# An antibody Fv against an Eisenbergiella DNA helicase

Target, an Eisenbergiella DNA helicase or one domain of it: MIREIKQIVENYINNRNMASLVIGTYDGKYIVTDKQKMKIPMSCVAGNLLSSLKIGDRVYLFQNDGGADFYLLEIIGLPAVLEERKP

Starting Fv, with heavy (HC) and light (LC) chains each numbered sequentially: VH: EVQLVQSGAEVKKPGESLNISCKASGYIFDNLNIAWVRQLPGKGLEWMGIINVEESQTRYSPSFQGQVTISADKSISTAYLQWRSLKASDSAVYYCARFDFAYYYFDLWGRGTLVTVSS VL: QSVLTQPPSVSGAPGQRVTISCAGSSSLVGYILLFYWYQQLPGTAPKLLIYGDDERPSGVPDRFSGSKSGTSASLAITGLQAEDEADYYCQSYLLEPSLRIVFGTGTKVTVL

Folding the sequences together gives this model.
């Protein structure tokens, strides 16, 4: 009973392509993901931090349900204070 | 199939400007990141900086920030390393190398450009 | 002070095993580091030998092996051959506050 319900839930979750956190590196044109080495085009990425990206920056992205849209949540190591990030 | 072809050796005097080039020849699928690496005579390798050739986005090593200019011309898949005013201490071999951000390594190297700055 | 320190030279007779250390400075404690190795034959450009601490690219003999312990890495060459006489560099990277690609100080391998 519980085992069967758990299996059904696991199958449903796997088929939904659930929203997730993605970690990657900005290479100057794409965000290259750590796990699958996918190249995410910047046209698929939204957020207020996009203009602050520099080559080699590590990022957290939020991947929406459906898997096609990303939001730039954080540039790892960027201060939370509003300071100009040097080139 | 892909090769990095660097410009020829240079003999210069202190105070002169210099622009050396690194052209990627062969098939380039969708993206090219070129780093410049200095090797002083009898010394090791030093990373100078990196450019995404298509977007002309750059990142300099702190030791080389303000010392050189890295640029690119995407129409000919070429990266450049430029000095406004050479010093005798700039005498070295300069390599260009393709950097892969999926694996964080240099998978393809040019043959190097020897720069000799004599006073 | 170098971030990645290698012995200036090591030597061995043909058929012997040699190892090359790559010692990370104490400033690297707490970072996640991957190590890479390059071979530079006399008068030529460097060539990738080991990536991701211990992986060999296609065409690199299995007598070359890499390992990592903490902030340090090691390259081993077994069955040393005359053509292995070269300079060897380790490489790593730092991402904070920004990307910095770092090469080791280099080791000359001499085949006796």
């Amino acid at each position: 009973m519980i085992r069967e319900i758990k299996q059904i839930v696991e199958n449903y979750i796997n088929n939904r392509n659930m929203a997730s956190l993605v970690i990657g590196t900005y290479d100057g044109k794409y965000i290259v993901t750590d796990k699958q080495k996918m190249k995410i085009p910047m046209s698929c990425v939204a957020g207020n931090l996009l203009s602050s990206l520099k080559i080699g920056d590590r990022v957290y992205l939020f991947q929406n349900d459906g898997g096609a849209d990303f939001y730039l949540l954080e540039i790892i190591g960027l201060p939370a204070v509003l300071e100009e990030r040097k080139p | 199939e892909v090769q990095l072809v660097q410009s020829g050796a240079e003999v210069k005097k202190p105070g002169e400007s210099l622009n050396i080039s690194c052209k990627a020849s062969g098939y380039i699928f969708d993206n090219l990141n070129i780093a410049w690496v200095r090797q002083l005579p009898g010394k090791g390798l030093e990373w100078m900086g990196i450019i995404n050739v298509e977007e002309s986005q750059t990142r300099y090593s702190p030791s080389f920030q303000g010392q050189v200019t890295i640029s690119a011309d995407k129409s000919i898949s070429t990266a450049y390393l430029q000095w406004r005013s050479l010093k005798a201490s700039d005498s070295a071999v300069y390599y260009c190398a393709r950097f892969d951000f999926a694996y964080y390594y240099f998978d393809l190297w040019g043959r190097g450009t020897l720069v000799t700055v004599s006073s | 002070q170098s971030v990645l320190t290698q012995p200036p030279s090591v030597s061995g007779a043909p058929g012997q095993r040699v190892t090359i250390s790559c010692a990370g400075s104490s400033s690297l404690v707490g970072y996640i580091l991957l190590f890479y190795w390059y071979q530079q034959l006399p008068g030529t450009a460097p060539k990738l030998l080991i990536y991701g601490d211990d992986e060999r690219p296609s065409g690199v003999p299995d007598r070359f092996s890499g390992s990592k312990s903490g902030t340090s890495a090691s390259l081993a060459i077994t069955g040393l051959q005359a053509e292995d006489e070269a300079d060897y560099y380790c490489q790593s990277y730092l991402l904070e506050p920004s990307l910095r690609i770092v090469f080791g100080t280099g080791t000359k391998v001499t085949v006796l």

All structures and outcomes here are computed predictions, and no binding was measured.

## The heavy-chain loops

The first mutant combines HC A102P and HC Y104L. HC Ala102 rests against the target's Lys37 and hydrogen-bonds to it through the backbone, while HC Tyr104 touches and hydrogen-bonds to target Thr25. The pair is expected to reduce affinity sharply, and the complex cannot be modelled reliably. Proline restricts the backbone and leucine lacks a hydroxyl, so either could be responsible.

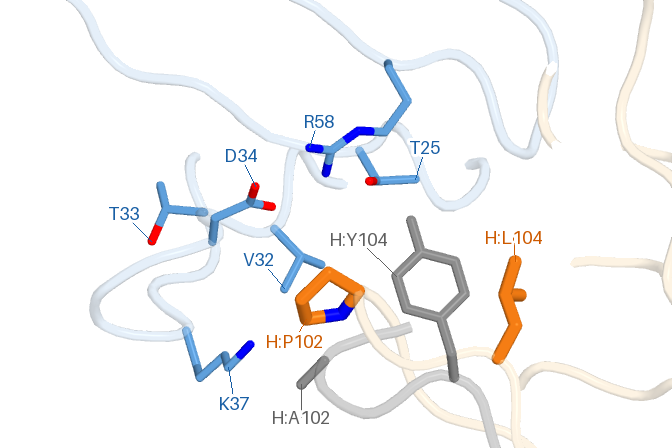
HC A102P and Y104L overlaid on the earlier pose near target Thr25 and Lys37, with old side chains gray, new ones orange and target residues blue. Dashes in these pictures mark polar contacts in a single prediction; only those that persist from model to model count as bonds in the text.

HC D30E lengthens a residue whose backbone hydrogen-bonds to target Lys29. The result is a large predicted loss, with no dependable placement of the Fv. The charge is unchanged and the bond comes from the backbone, so the contacts do not explain it.

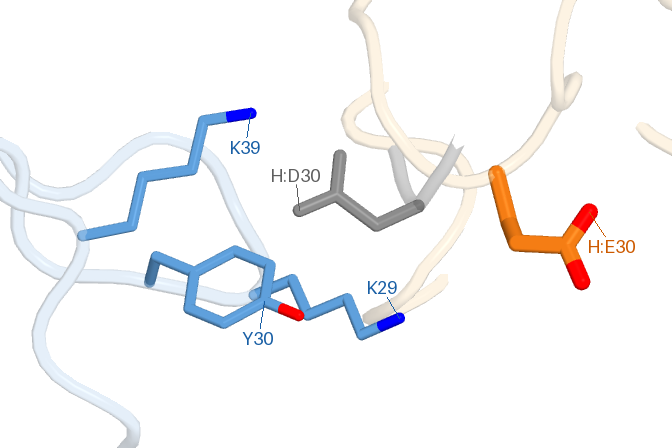
HC D30E overlaid on the earlier pose, beside target Lys29 and Tyr30.

Next come HC N52Q and HC A102Q. HC Asn52 hydrogen-bonds to the backbone of target Asp27 and lies against Gly28, and HC Ala102 is again the Lys37 contact. This mutant scores far below the starting design, and its binding mode is uncertain. A longer amide may overshoot the Asp27 backbone, though the two mutations cannot be separated.

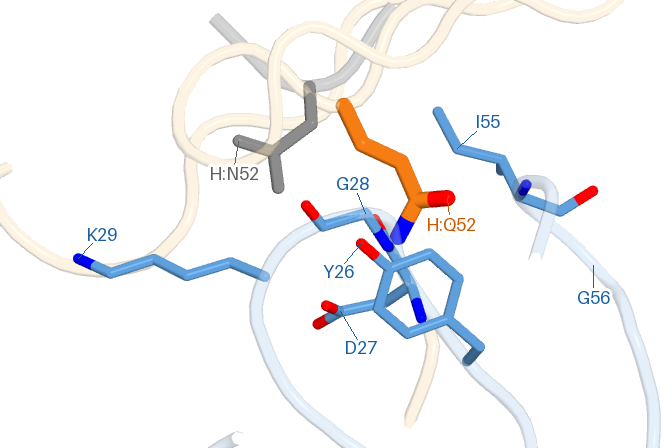
HC N52Q overlaid on the earlier pose, near target Asp27 and Gly28.

HC N31W replaces an asparagine that hydrogen-bonds to target Asp27 and sits against Lys29 and Tyr30. It is predicted to be strongly deleterious, leaving no credible arrangement of the complex. An indole is probably too large for a spot that suits a small amide.

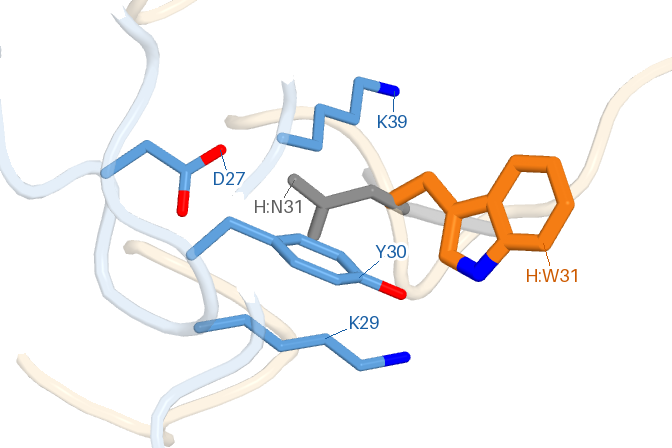
HC N31W overlaid on the earlier pose, among target Asp27, Lys29 and Tyr30.

HC Phe101 spreads across target Thr25, Asp27, Ile55 and Gly56. Mutating it alone, as HC F101I, is expected to reduce affinity, and the pose becomes unreliable. Isoleucine is still hydrophobic, but its branched shape presumably cannot cover this patch as a flat ring does.

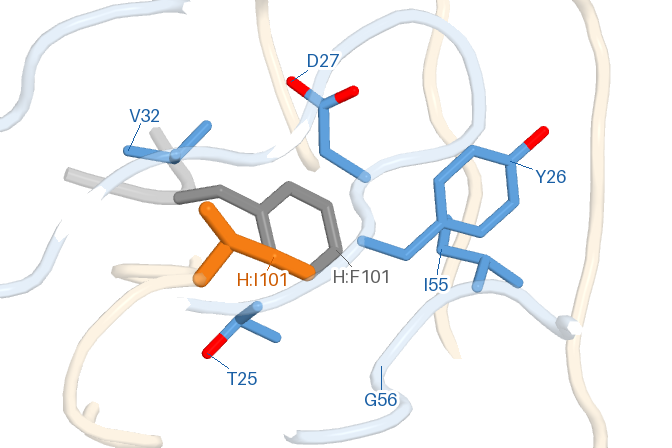
HC F101I with target Thr25, Asp27, Ile55 and Gly56.

HC F101L changes that ring again, together with HC Y103W at a tyrosine that leans on target Lys37. A large loss is predicted, without a trustworthy model of the interface. Leucine may share isoleucine's shortcoming, but the bulkier tryptophan could also contribute.

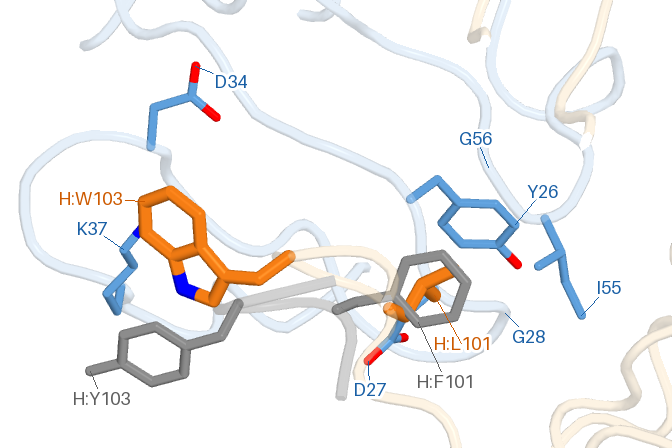
HC F101L and Y103W overlaid on the earlier pose, near target Asp27, Lys37 and Ile55.

## CDR-L3 and the target's Ile55 to Arg58 stretch

LC L95F alters a leucine lying against target Arg58. It is expected to enhance affinity and becomes the best design so far. The phenylalanine keeps that contact, and the rest of the loop engages: LC Pro97 meets target Gly77, LC Ser98 hydrogen-bonds to target Asp57, and LC Leu99 forms a backbone-to-backbone hydrogen bond with target Gly56. HC Arg59 and HC Tyr104 give up packing against target Lys54 and Thr25, respectively. An aromatic face suits arginine and may help seat the whole loop.

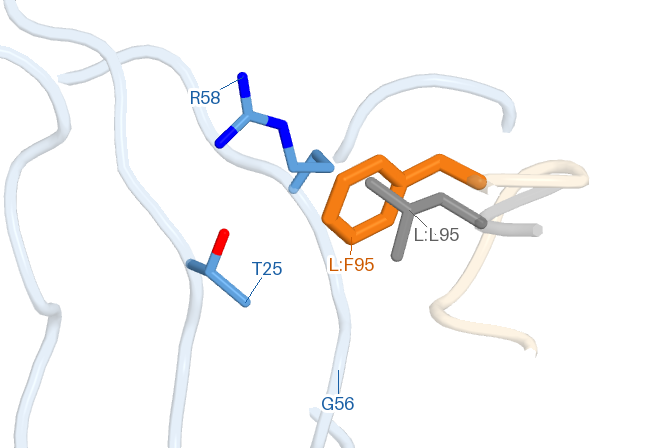
LC L95F with target Thr25, Gly56 and Arg58.

On this background, LC S98I replaces the serine bonded to target Asp57. It scores far below the best design so far, and no convincing pose emerges. The hydroxyl is gone, but the likelier problem may be a bulky, branched hydrophobe crowded against a carboxylate.

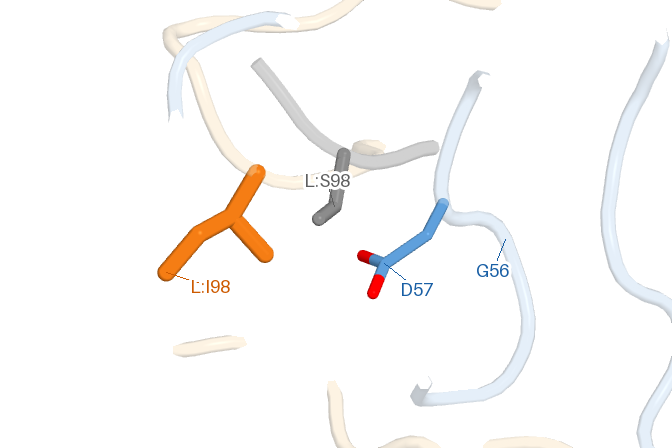
LC S98I overlaid on the earlier pose, beside target Gly56 and Asp57.

HC R59S shortens an arginine that lies along target Ile55 and, in the starting model, also forms a salt bridge with target Asp57. The mutation is predicted to be highly deleterious, with the Fv's position left uncertain. Serine probably lacks the reach, and cannot supply the charge.

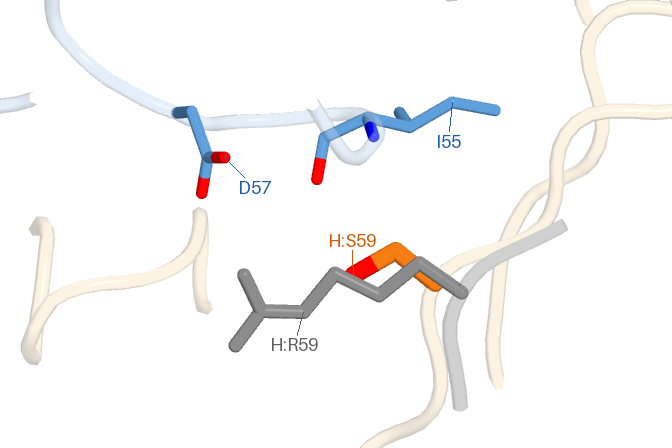
HC R59S overlaid on the earlier pose, near target Ile55 and Asp57.

## Across CDR-H3, CDR-L3 and the target's Asp27 loop

HC F101Y is paired with LC P97Q. The phenylalanine now covers target Thr25, Asp27 and Ile55, and the proline touches target Gly77. Together they give a large predicted loss and no reliable complex. The added hydroxyl may not fit, or removing proline may loosen CDR-L3.

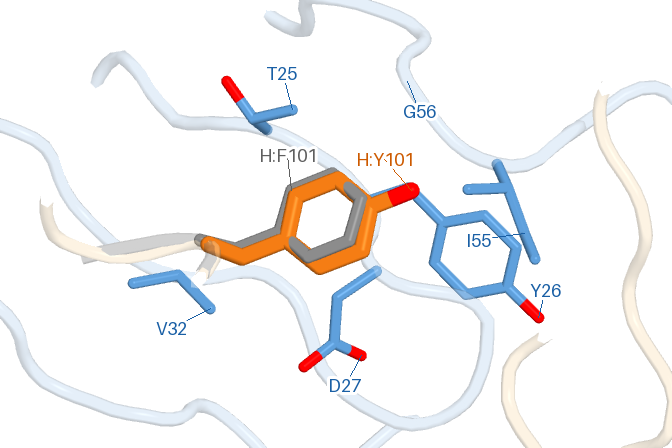
HC F101Y overlaid on the earlier pose, near target Thr25, Asp27 and Ile55.

HC N31W returns, now in the design carrying LC Phe95, where the asparagine still contacts target Asp27, Lys29 and Tyr30. Again it is expected to reduce affinity greatly, and the pose is unresolved. The extra light-chain contacts apparently cannot compensate.

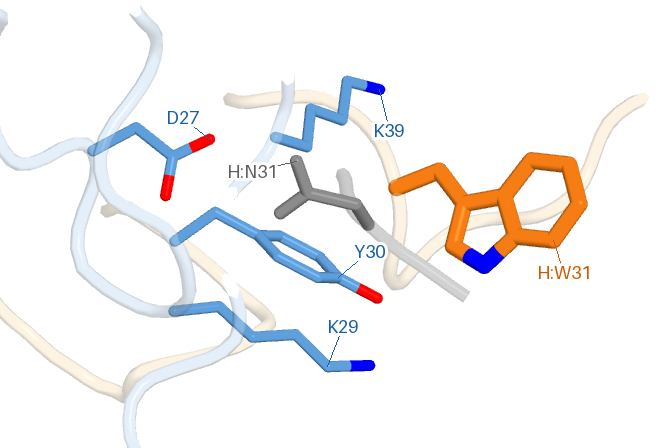
HC N31W overlaid on the LC Phe95 design's pose, among target Asp27, Lys29 and Tyr30.

HC N52L and HC F101V remove the amide bonded to the target's Asp27 backbone and the ring over its Thr25, Asp27 and Ile55. The mutant scores far below the best design so far and cannot be placed with confidence. Leucine's side chain cannot hydrogen-bond and valine covers little surface, so both plausibly cost something.

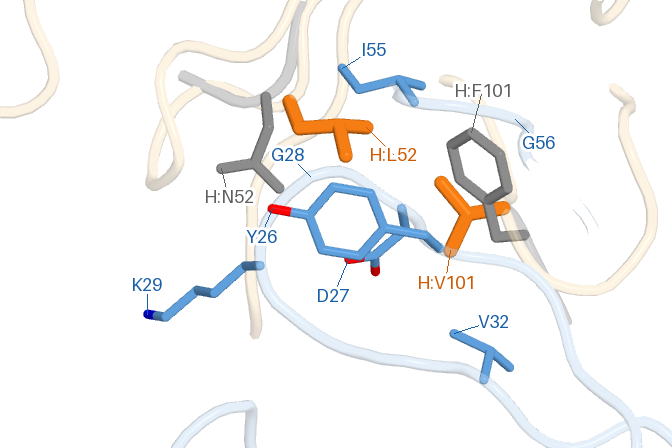
HC F101V and N52L overlaid on the earlier pose, near target Asp27, Gly28 and Ile55.

HC F101K comes with LC F95Y, changing both that same ring and the one against target Arg58. The combination is predicted to be strongly deleterious, and its geometry is in doubt. A flexible, charged lysine seems a poor substitute for phenylalanine, although the tyrosine may share the blame.

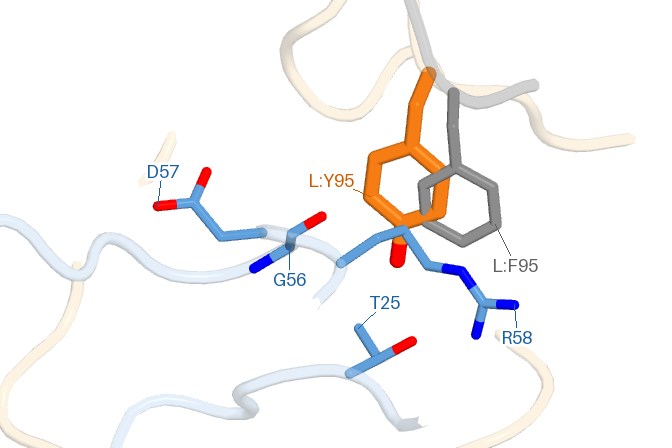
LC F95Y overlaid on the earlier pose, near target Thr25 and Arg58.

HC N33Y enlarges a residue that only grazes target Asp27. The predicted loss is large, and the model settles on no clear binding mode. So faint a contact explains little, though there may be no room for a ring.

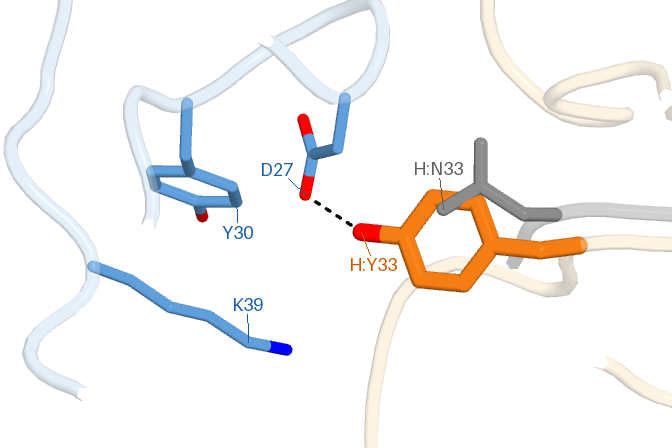
HC N33Y with target Asp27, Tyr30 and Lys39.

## CDR-H2 and the edges of the interface

HC Q57D changes a glutamine resting on target Gly28 and Ile55. This is predicted to be beneficial and is carried forward. The aspartate keeps both contacts, adds target Lys54 and hydrogen-bonds to the Ile55 backbone. A short carboxylate probably suits a site offering both a backbone amide and a nearby lysine.

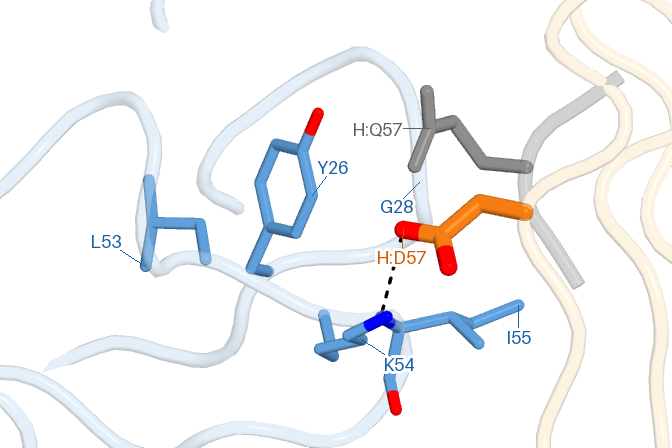
HC Q57D with target Gly28, Lys54 and Ile55.

HC F29D and LC S98G follow together. HC Phe29 has no consistent target contact, while LC Ser98 hydrogen-bonds to target Asp57. The pair brings a predicted gain, and both mutations join the best design so far. The new aspartate only brushes target Lys39, and the glycine only brushes target Gly56. HC Arg59 gains contact with Gly56, while HC Glu54 loses its salt bridge to target Lys29.

These contacts do not explain the gain, and neither mutation can be credited alone. The serine's hydrogen bond is dispensable here, however, which suggests that isoleucine's trouble at LC 98 was its bulk.

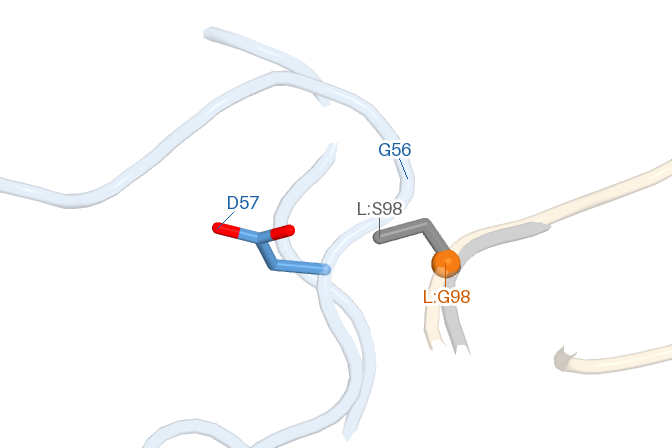
LC S98G beside target Gly56 and Asp57.

HC D57S is combined with LC F95Y. The aspartate contacts target Gly28, Lys54 and Ile55, and the phenylalanine now touches target Thr25 as well as Arg58. This mutant is expected to reduce affinity. The serine still touches Ile55, but its hydrogen bond moves to the Gly28 backbone and it loses Lys54. The tyrosine leaves Thr25, stays against Arg58 with a hydrogen bond from its own backbone, and bonds to target Asp34.

Nearby contacts shuffle too, with HC Phe101 trading target Val32 for Gly56. The new hydrogen bonds apparently do not repay the lost charge or altered packing, but either mutation could be the cause.

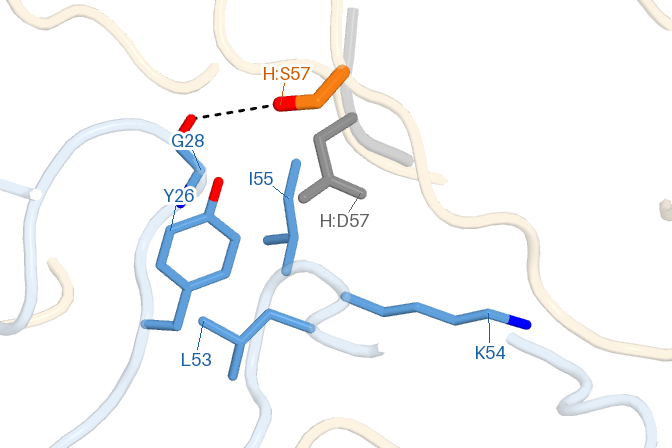
HC D57S with target Gly28, Lys54 and Ile55.

HC I28T changes a residue that makes no lasting contact with the target. It is predicted to be neutral and is not kept. Threonine makes no steady contact either, which probably explains the indifference.

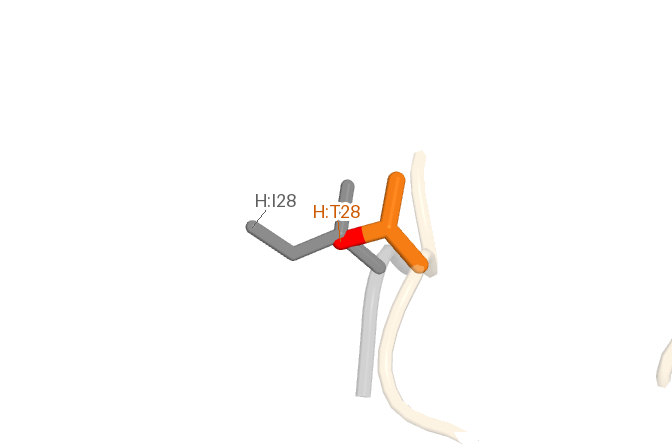
HC I28T, with no target residue close enough to draw.

## What the target wants

The best design overall carries HC F29D, HC Q57D, LC L95F and LC S98G. It scores far above the start in the predictions, with a confidently modelled interface.

Final sequence: VH: EVQLVQSGAEVKKPGESLNISCKASGYIDDNLNIAWVRQLPGKGLEWMGIINVEESDTRYSPSFQGQVTISADKSISTAYLQWRSLKASDSAVYYCARFDFAYYYFDLWGRGTLVTVSS VL: QSVLTQPPSVSGAPGQRVTISCAGSSSLVGYILLFYWYQQLPGTAPKLLIYGDDERPSGVPDRFSGSKSGTSASLAITGLQAEDEADYYCQSYLFEPGLRIVFGTGTKVTVL

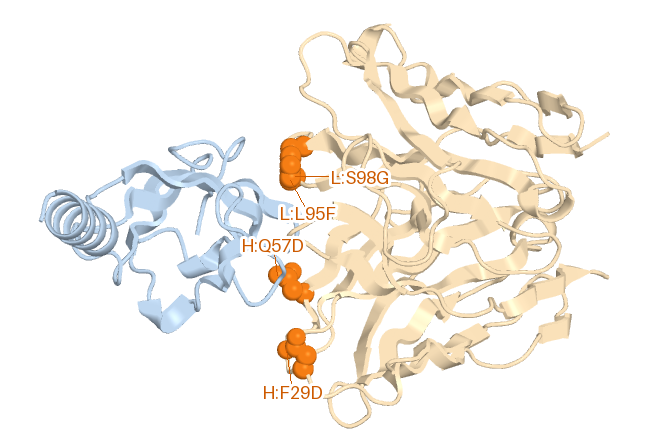
The final complex, with the target pale blue, the binder pale orange and side chains that differ from the start as orange spheres.

The predictions favor two phenylalanines: HC Phe101 over target Thr25, Asp27, Val32 and Ile55, and LC Phe95 against target Thr25 and Arg58. Around the target's Asp27 to Tyr30 loop they favor short polar residues, namely HC Asp30, Asn31 and Asn52. Along its Lys54 to Asp57 stretch they favor aspartate at HC 57, a long positive arginine at HC 59 and a small residue at LC 98. HC Ala102, HC Tyr104 and LC Pro97 are worth retaining, though they were only changed in pairs.

The models argue against large rings at HC 31 and 33, a longer acid at HC 30, serine at HC 59 and a bulky hydrophobe at LC 98. Every mutant replacing HC Phe101 or putting tyrosine at LC 95 is a predicted loss, although only HC F101I was tested alone.